The target was 2-hydroxychromene-2-carboxylate isomerase from Alphaproteobacteria, or possibly one domain of it: MPANLDFYFDFISPFGYLASLRVDDLAQKYGRDCRWHSMLLGISVLKVMGLPPLTQIPLKGEYLGVDLKRYLRRHKLTLARSREMGPSNPIAAGRAFHWIDARDPALAKSAAKAILNAYWQQGTDIGSVEAVVTIVEGAGADARALRAGFASGEADRLLRAAVDRSLALGVFGSPFFMIDGEPFFGLEKMELVEEWLASGGW

The starting design was an 85-residue minibinder: MSKILTFLVRVSRKGGEEALVFVVRRLDRGPSDIKAARMTASTYVWDNFPDDEDYEIEITEVEEDDESVEEVKKDPKSPIIYALY

Predicted structure:
Amino acid sequence: MPANLDFYFDFISPFGYLASLRVDDLAQKYGRDCRWHSMLLGISVLKVMGLPPLTQIPLKGEYLGVDLKRYLRRHKLTLARSREMGPSNPIAAGRAFHWIDARDPALAKSAAKAILNAYWQQGTDIGSVEAVVTIVEGAGADARALRAGFASGEADRLLRAAVDRSLALGVFGSPFFMIDGEPFFGLEKMELVEEWLASGGW
Amino acid sequence: MSKILTFLVRVSRKGGEEALVFVVRRLDRGPSDIKAARMTASTYVWDNFPDDEDYEIEITEVEEDDESVEEVKKDPKSPIIYALY
């Protein structure tokens, strides 16, 4: 069986969101399944790497904003979120994603797209269980079963396991791509991922 | 050079006693900074407390030389976290 294209993202990463708009089509073009993995930048960057986030580094943080705006302008995209709105807590979204993914990966991907669209294109605060459940129910998830998964701790155990696995694989940022054992970090690396898929590697 | 803000985070078990006090520091980026600091603090609590939903956090902006911040600096179990975003 051909290896998956594995896509790792944090719901509150704007570059992760932008990658999510293209990654499935990229994988399909080359006959690969794309698996999505919610990860947490707050764990990888702050805890494991022990580094300030790029947005908090003088000069580089300002450049990151310029780079994002340039990408949006070039691709004729807009976002409904601004820095003044501040980030939501992504944990409820991550719990929901991995609970659904354990049962129906295709539905999990649809749910993730719905959460990302609500957050980045509608400005919805995704920090509460109720907001997340409402969004994924609209995408087709069983809200009562999901709430039971939250209450039992199963959704949280699944998120914790997924985060531990991403760290063990060396995933440190969002977006992050794994194909044929090769890691690629960053939105700008999607062109190299395509070259890898097209050529078989180098 | 941008000003660095200091947020004191107090973690308590719901209906119980204070479990941890720690600090989140971030560059002054505007009025959303406390929300960003809260997200970081919540992620830290999630990572360090498997039953994280049994805890609540209180977060306040304080001066860098606040007495409670100095106590955090002396406690090896209390982190000083640079905020994400």

The site combined a largely nonpolar patch (target L40, I43, L46, P90 and I91), a charged edge (R95, D156 and R160) and loops around Q56 and P87. The binder laid its first helix across the patch and the P87 loop, while its second strand and C-terminal tail approached Q56. Every structure and binding outcome here was computed, and nothing was measured.

Changes always refer to the binder. Each round was made from, and compared with, the best design so far, called the reference.

## Round 1

W46F was a predicted loss for binding. In the binder's first helix, W46 had rested against target L40, I43, I91, L159, R160 and V163 and hydrogen-bonded to D156. Phenylalanine kept most of that packing but lost V163 and, lacking the indole NH, the D156 bond. The site probably suited tryptophan's size and hydrogen-bond donor, so W46 stayed.

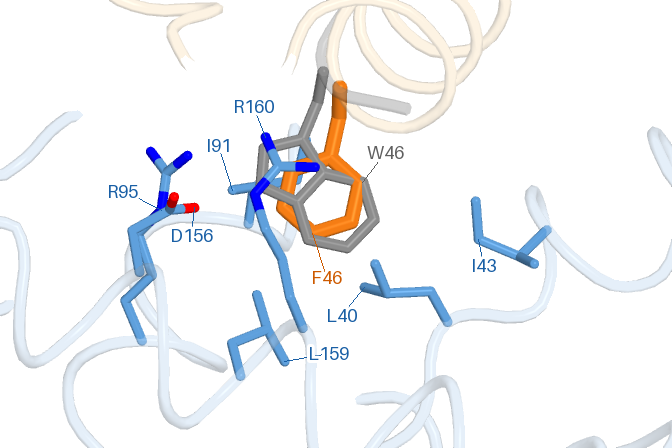
W46F near target I43, I91, D156 and R160, with the old side chain gray, the new one orange and target residues blue. The close-ups each come from a single predicted structure, whose polar contacts are dashed; some don't hold up in repeat predictions, and the text doesn't count them.

## Round 2

With T43H, predicted binding improved. Threonine at this helix position had reached target G42 and I43. Histidine kept both and extended to P90 and I91, suggesting that its flat ring covered more of the nonpolar patch. The variant became the reference.

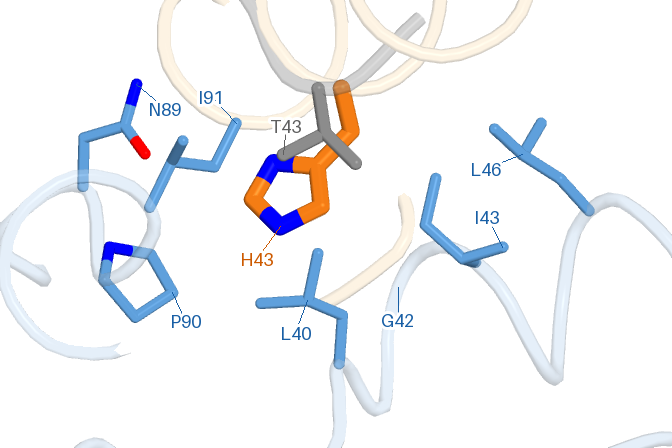
T43H with target G42, I43, P90 and I91.

## Round 3

S32G left computed affinity about level. Near the start of the helix, serine had hydrogen-bonded to the target backbone at R83 and E84. Glycine made a backbone-to-backbone bond with E84 instead, and binder P31 settled against the same residue. The hydroxyl appeared dispensable, but the reference kept it.

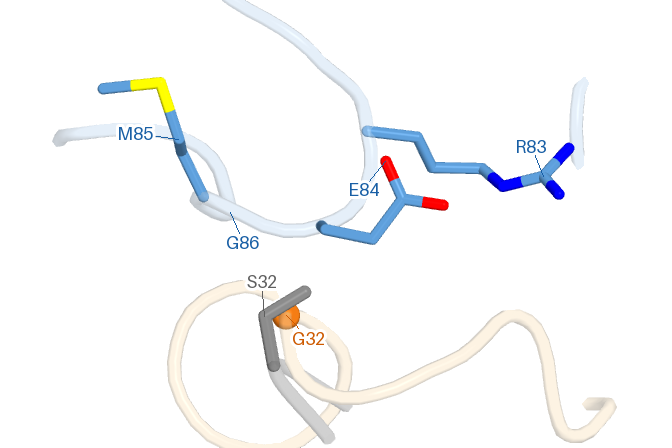
S32G beside target R83, E84, M85 and G86.

## Round 4

Next to the reference, the A83S variant was predicted to bind better. Alanine in the binder's tail had only grazed target P53 and Q56, whereas serine sat against Q56. A small polar group plausibly suited the glutamine, although no hydrogen bond appeared. A83S was carried forward.

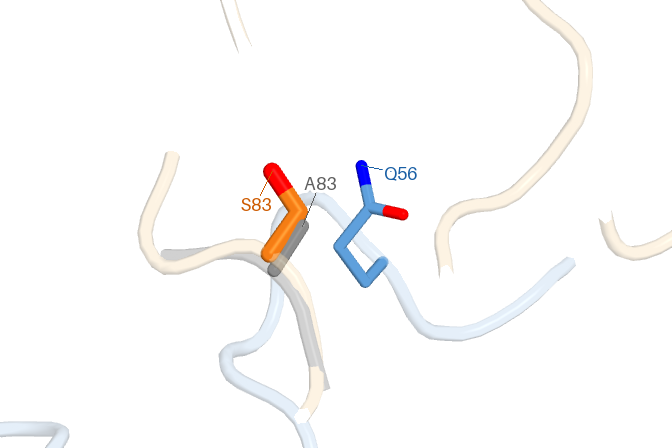
A83S beside target Q56.

## Round 5

Modelled with the target, H43S seemed a much weaker binder. Serine gave up the ring's contacts with target G42, P90 and I91 and only brushed I43 and L46. Binder Y85 also lost its hydrogen bonds to target D10 and G42. Together with round 2, this suggested that position 43 needed enough bulk to span the patch. Histidine stayed.

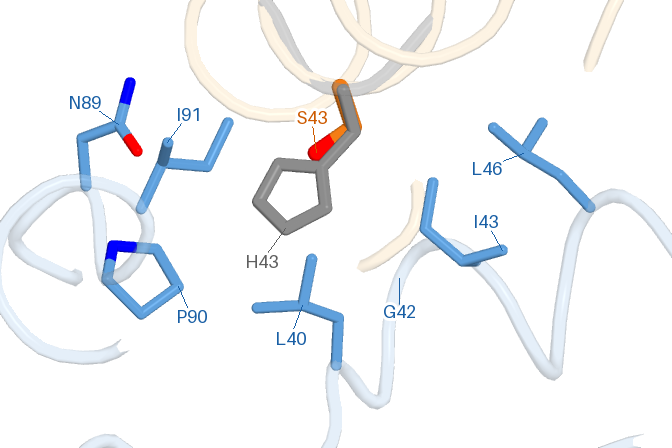
H43S with target G42, I43, L46, P90 and I91.

## Round 6

Y85E was predicted to be binding-neutral. The binder's terminal tyrosine had lain against target D10, I12, L41 and G42, with hydrogen bonds to D10, G42 and T55. Glutamate instead touched P87 and bonded to Q56 through its backbone. These contacts did not readily explain why losing so much cost so little. Y85 was retained.

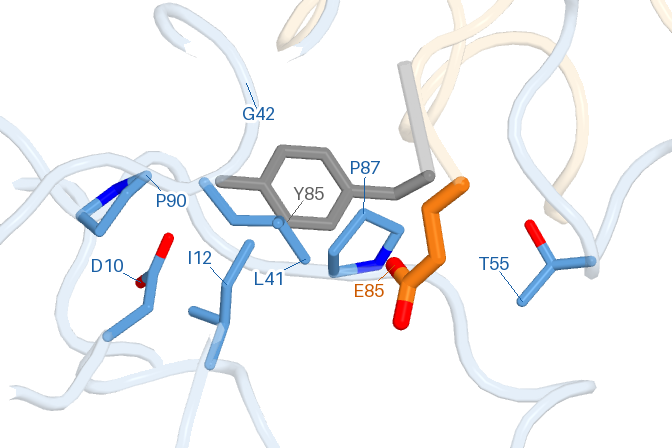
Y85E among target D10, I12, L41, G42, T55 and P87.

## Round 7

With S83M, predicted binding suffered. Methionine left target Q56 for V45. Binder L27 also lost its hold on Q56, and binder R29 its hydrogen bond to the target's T55 backbone. The longer side chain may have unsettled the neighbouring strand and loop, and serine stayed.

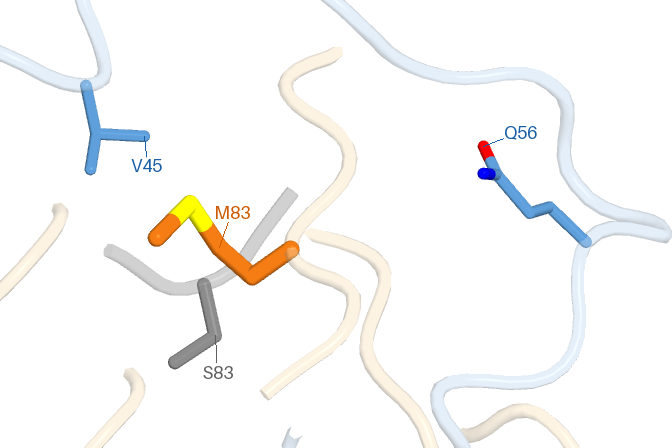
S83M with target V45 and Q56.

## Round 8

For K35E, computed affinity was essentially flat. The helix lysine had touched target G86 and formed a salt bridge with D125, but also lay near the positive R81. Glutamate made no lasting contact. The lysine's attraction and repulsion may have roughly cancelled, and the reference stood.

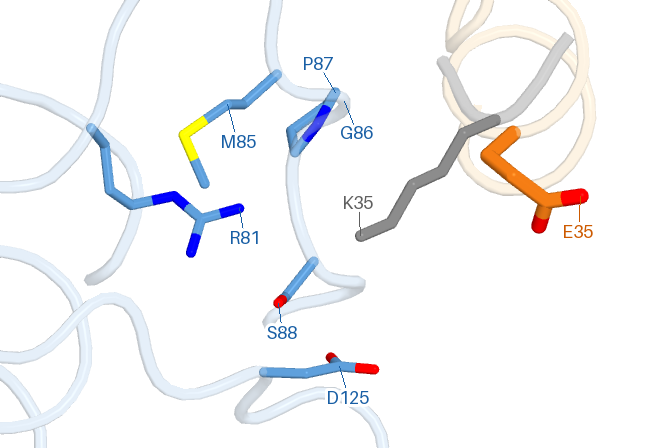
K35E near target R81, G86 and D125.

## Round 9

Compared with the reference, Y44L/D52Q was predicted to bind far worse. In the helix, leucine lost the tyrosine's contact with target L46. In the following loop, glutamine traded the aspartate's salt bridges to target R95 and R160 for a hydrogen bond to D156. Binder E53 lost its bridge to R95 too. Neither change was tested alone, so the blame could not be divided, and both were dropped.

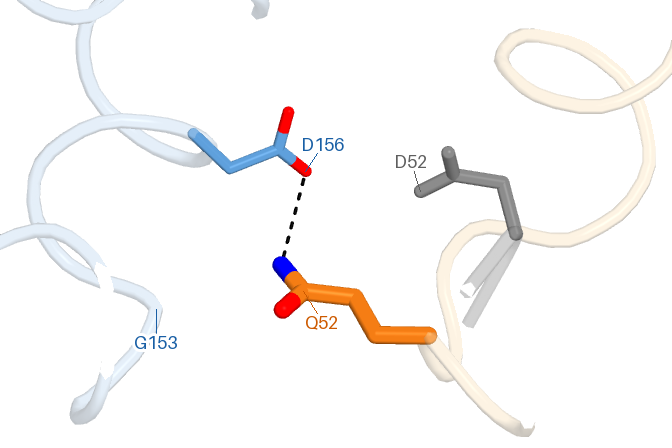
D52Q near target G153 and D156, with the old binder superimposed on the new pose.

## Round 10

The modelled E53M variant seemed no different as a binder. Methionine in this loop gave up the salt bridge to target R95 and only skimmed R95 and F150. Binder D52 lost its bridges too, though it also escaped the like charge of target D156. Broken salt bridges alone therefore seemed unlikely to explain round 9. E53 stayed.

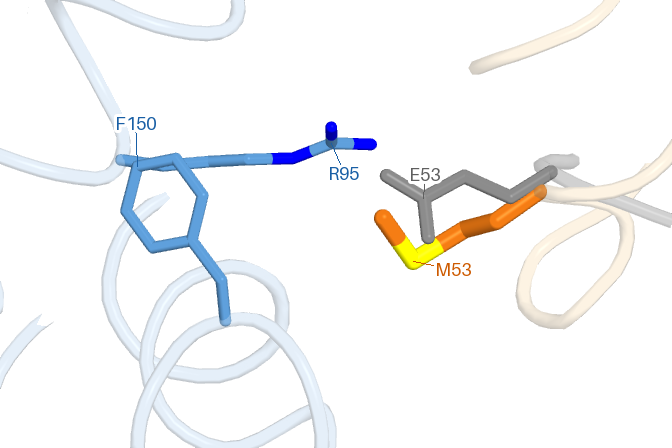
E53M beside target R95 and F150.

## Round 11

S32V/K35Y was neutral for predicted binding. Valine replaced serine's hydrogen bond to the target's R83 backbone with packing along E84, M85 and G86. Tyrosine kept the G86 contact but shed both of lysine's charge interactions. This end of the helix again appeared tolerant, and neither change was kept.

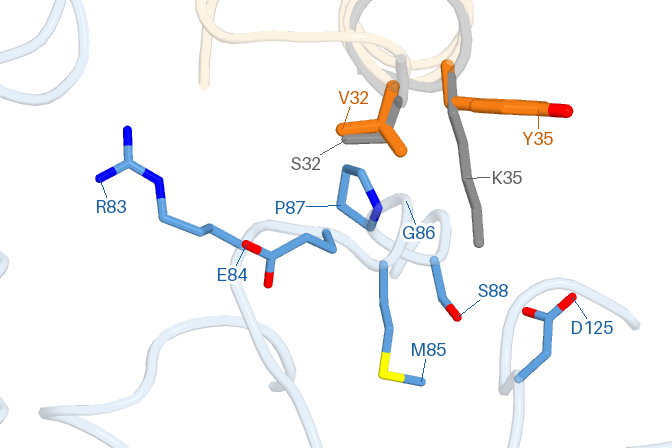
S32V/K35Y along target R83 to S88, with D125 nearby.

## Round 12

With S83Y, binding was predicted to weaken. Tyrosine lost target Q56 and found no stable partner. Its binder neighbours also let go, Y82 of target P52 and L84 of target G42 and V45. As with methionine, a large residue here seemed to disturb its surroundings, so serine remained.

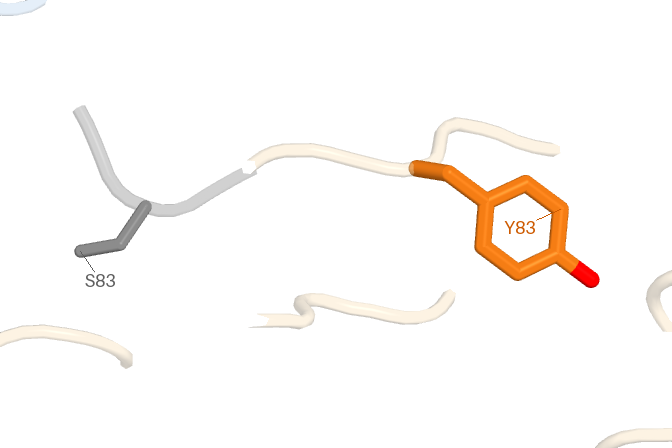
S83Y, with the old binder superimposed on the new pose and no target residue near enough to draw.

## Round 13

S32G/M39V raised computed affinity. Glycine gave up the hydrogen bond to target R83 and lay only loosely along that loop, while binder P31 met target E84. In mid-helix, methionine had touched target I12 and P87 through P90, whereas valine touched just P87 and N89.

Because S32G alone had been neutral on an earlier reference, M39V was the likelier source of the gain, though it was never isolated. Reduced contact did not itself explain the result; a compact side chain may have seated the helix more comfortably. Both changes entered the reference.

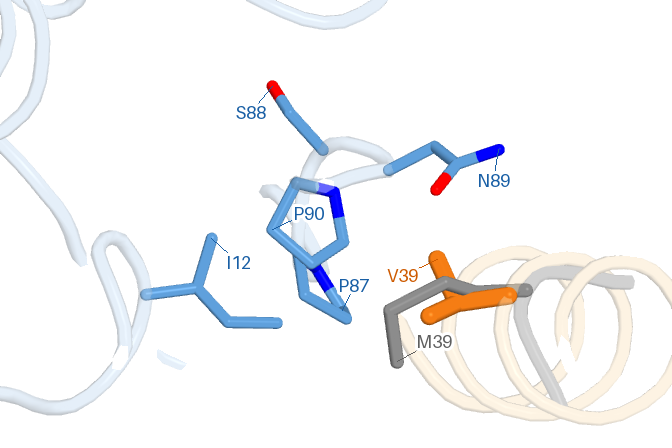
M39V with target I12, P87, S88, N89 and P90.

## Round 14

Against the new reference, Y82F was predicted to bind about equally well. On the binder's fourth strand, phenylalanine preserved the contact with target P52 and added Q56. The ring apparently sufficed without its hydroxyl. Y82 was left in place.

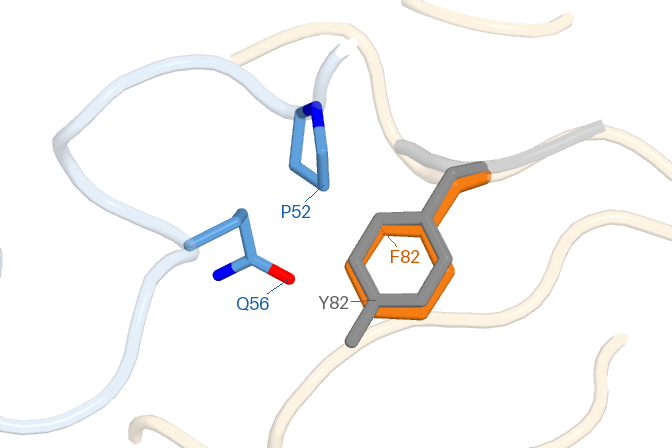
Y82F beside target P52 and Q56.

## Round 15

In the model, S42I appeared to be a far weaker binder. The helix serine had made only glancing contact with target N89 and I91, and with isoleucine the binder could not be placed reliably. A larger, branched side chain may have crowded the target, but no dependable contacts were available to confirm that. S42 stayed.

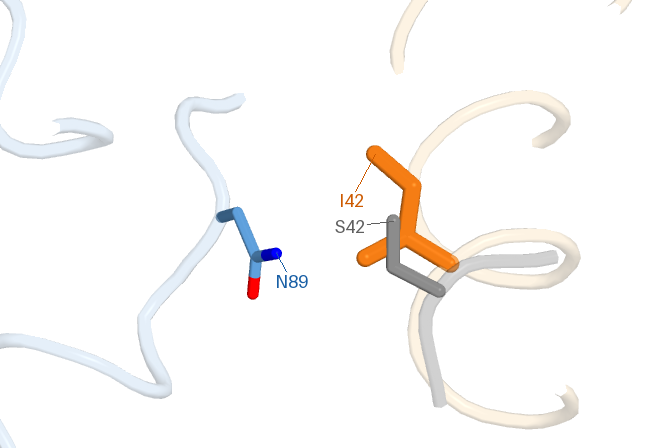
S42I near target N89, with the variant superimposed on the earlier design's pose.

## Round 16

R26W was a large predicted loss. On the second strand, both arginine and tryptophan lay against target Q56. Elsewhere, binder S83 lost Q56, binder Y85 lost its backbone bond to target T55, and binder D47 lost target L46. The rigid indole may have displaced the tail, although the local contact gave no explanation. Arginine was kept.

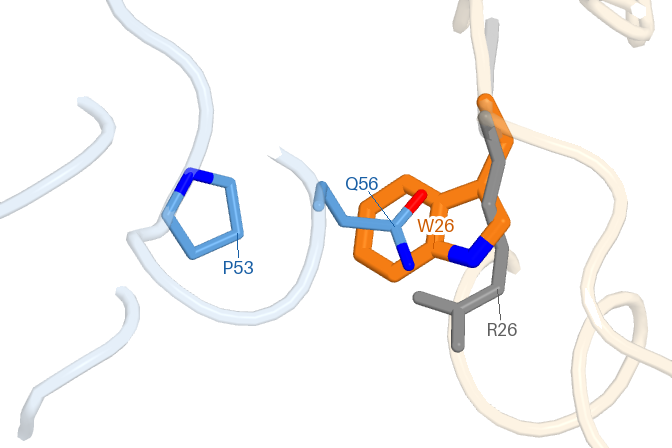
R26W beside target P53 and Q56.

## Round 17

With R29Y/S83D, predicted binding fell sharply, and no trustworthy arrangement of the complex emerged. In the reference, loop residue R29 had hydrogen-bonded to the target's T55 backbone and paired with E62, while binder S83 had rested on target Q56. Tyrosine could not supply that salt bridge, and aspartate added a charge at an already sensitive position. Either could have been responsible, and both were discarded.

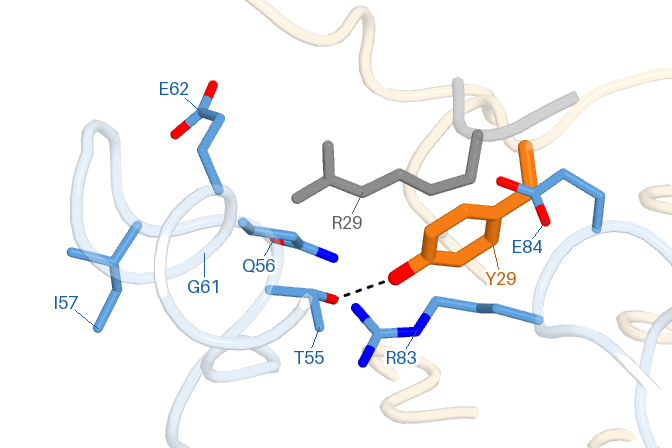
R29Y near target T55, Q56, E62 and R83.

## Round 18

V39T lowered computed affinity greatly. Threonine resembles valine in shape, yet it held neither target P87 nor N89. Binder R26 and L27 also lost their contacts with the target's Q56 loop. Since methionine and valine had both engaged P87, the position probably needed a nonpolar side chain, with a hydroxyl being costly to bury. Valine stayed.

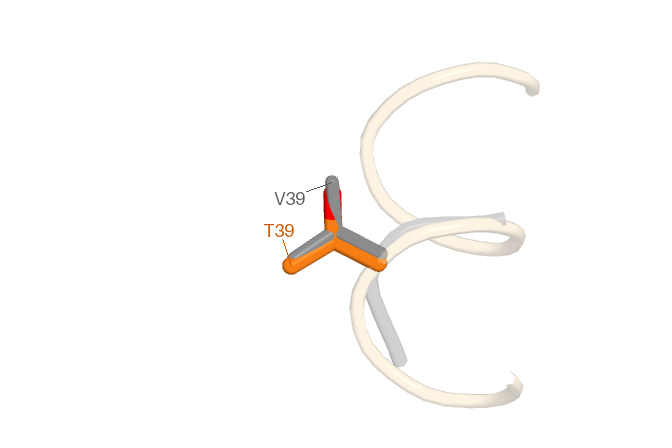
V39T, with the old binder superimposed on the new pose and no target residue within drawing range.

## The best design

The best design came from round 13 and carried S32G/M39V/T43H/A83S. It was predicted to bind far better than the start, with a confidently modelled interface.

Its sequence was: MSKILTFLVRVSRKGGEEALVFVVRRLDRGPGDIKAARVTASHYVWDNFPDDEDYEIEITEVEEDDESVEEVKKDPKSPIIYSLY

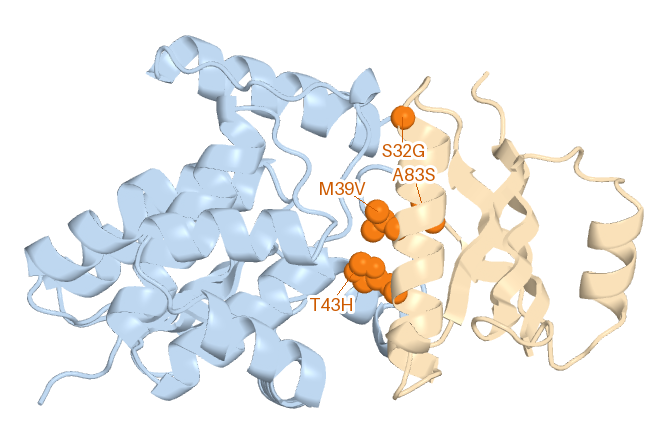
The final complex, with the target pale blue, the binder pale orange and side chains that differ from the start as orange spheres.

## What the target wanted

The predictions favored a helix anchored on the nonpolar patch. Binder position 46 did better with tryptophan, which reached target V163 and bonded to D156. Position 43 did best with a histidine ring spanning target I43, P90 and I91. Beside them, the models favored a compact nonpolar residue at binder position 39, against target P87, and a small one at 42.

At the target's Q56 loop, the predictions favored serine at binder position 83 and arginine at 26, with binder L27 and R29 supplying hydrogen bonds to Q56 and T55. Binder R29, Y44 and D52 seemed worth preserving, though each was changed only as part of a pair. Binder positions 32, 35, 53, 82 and 85 tolerated the replacements tried, even when salt bridges or hydrogen bonds disappeared.

The models argued against shrinking binder positions 43 or 46, making 39 polar, or putting bulky hydrophobic side chains at 26, 42 or 83.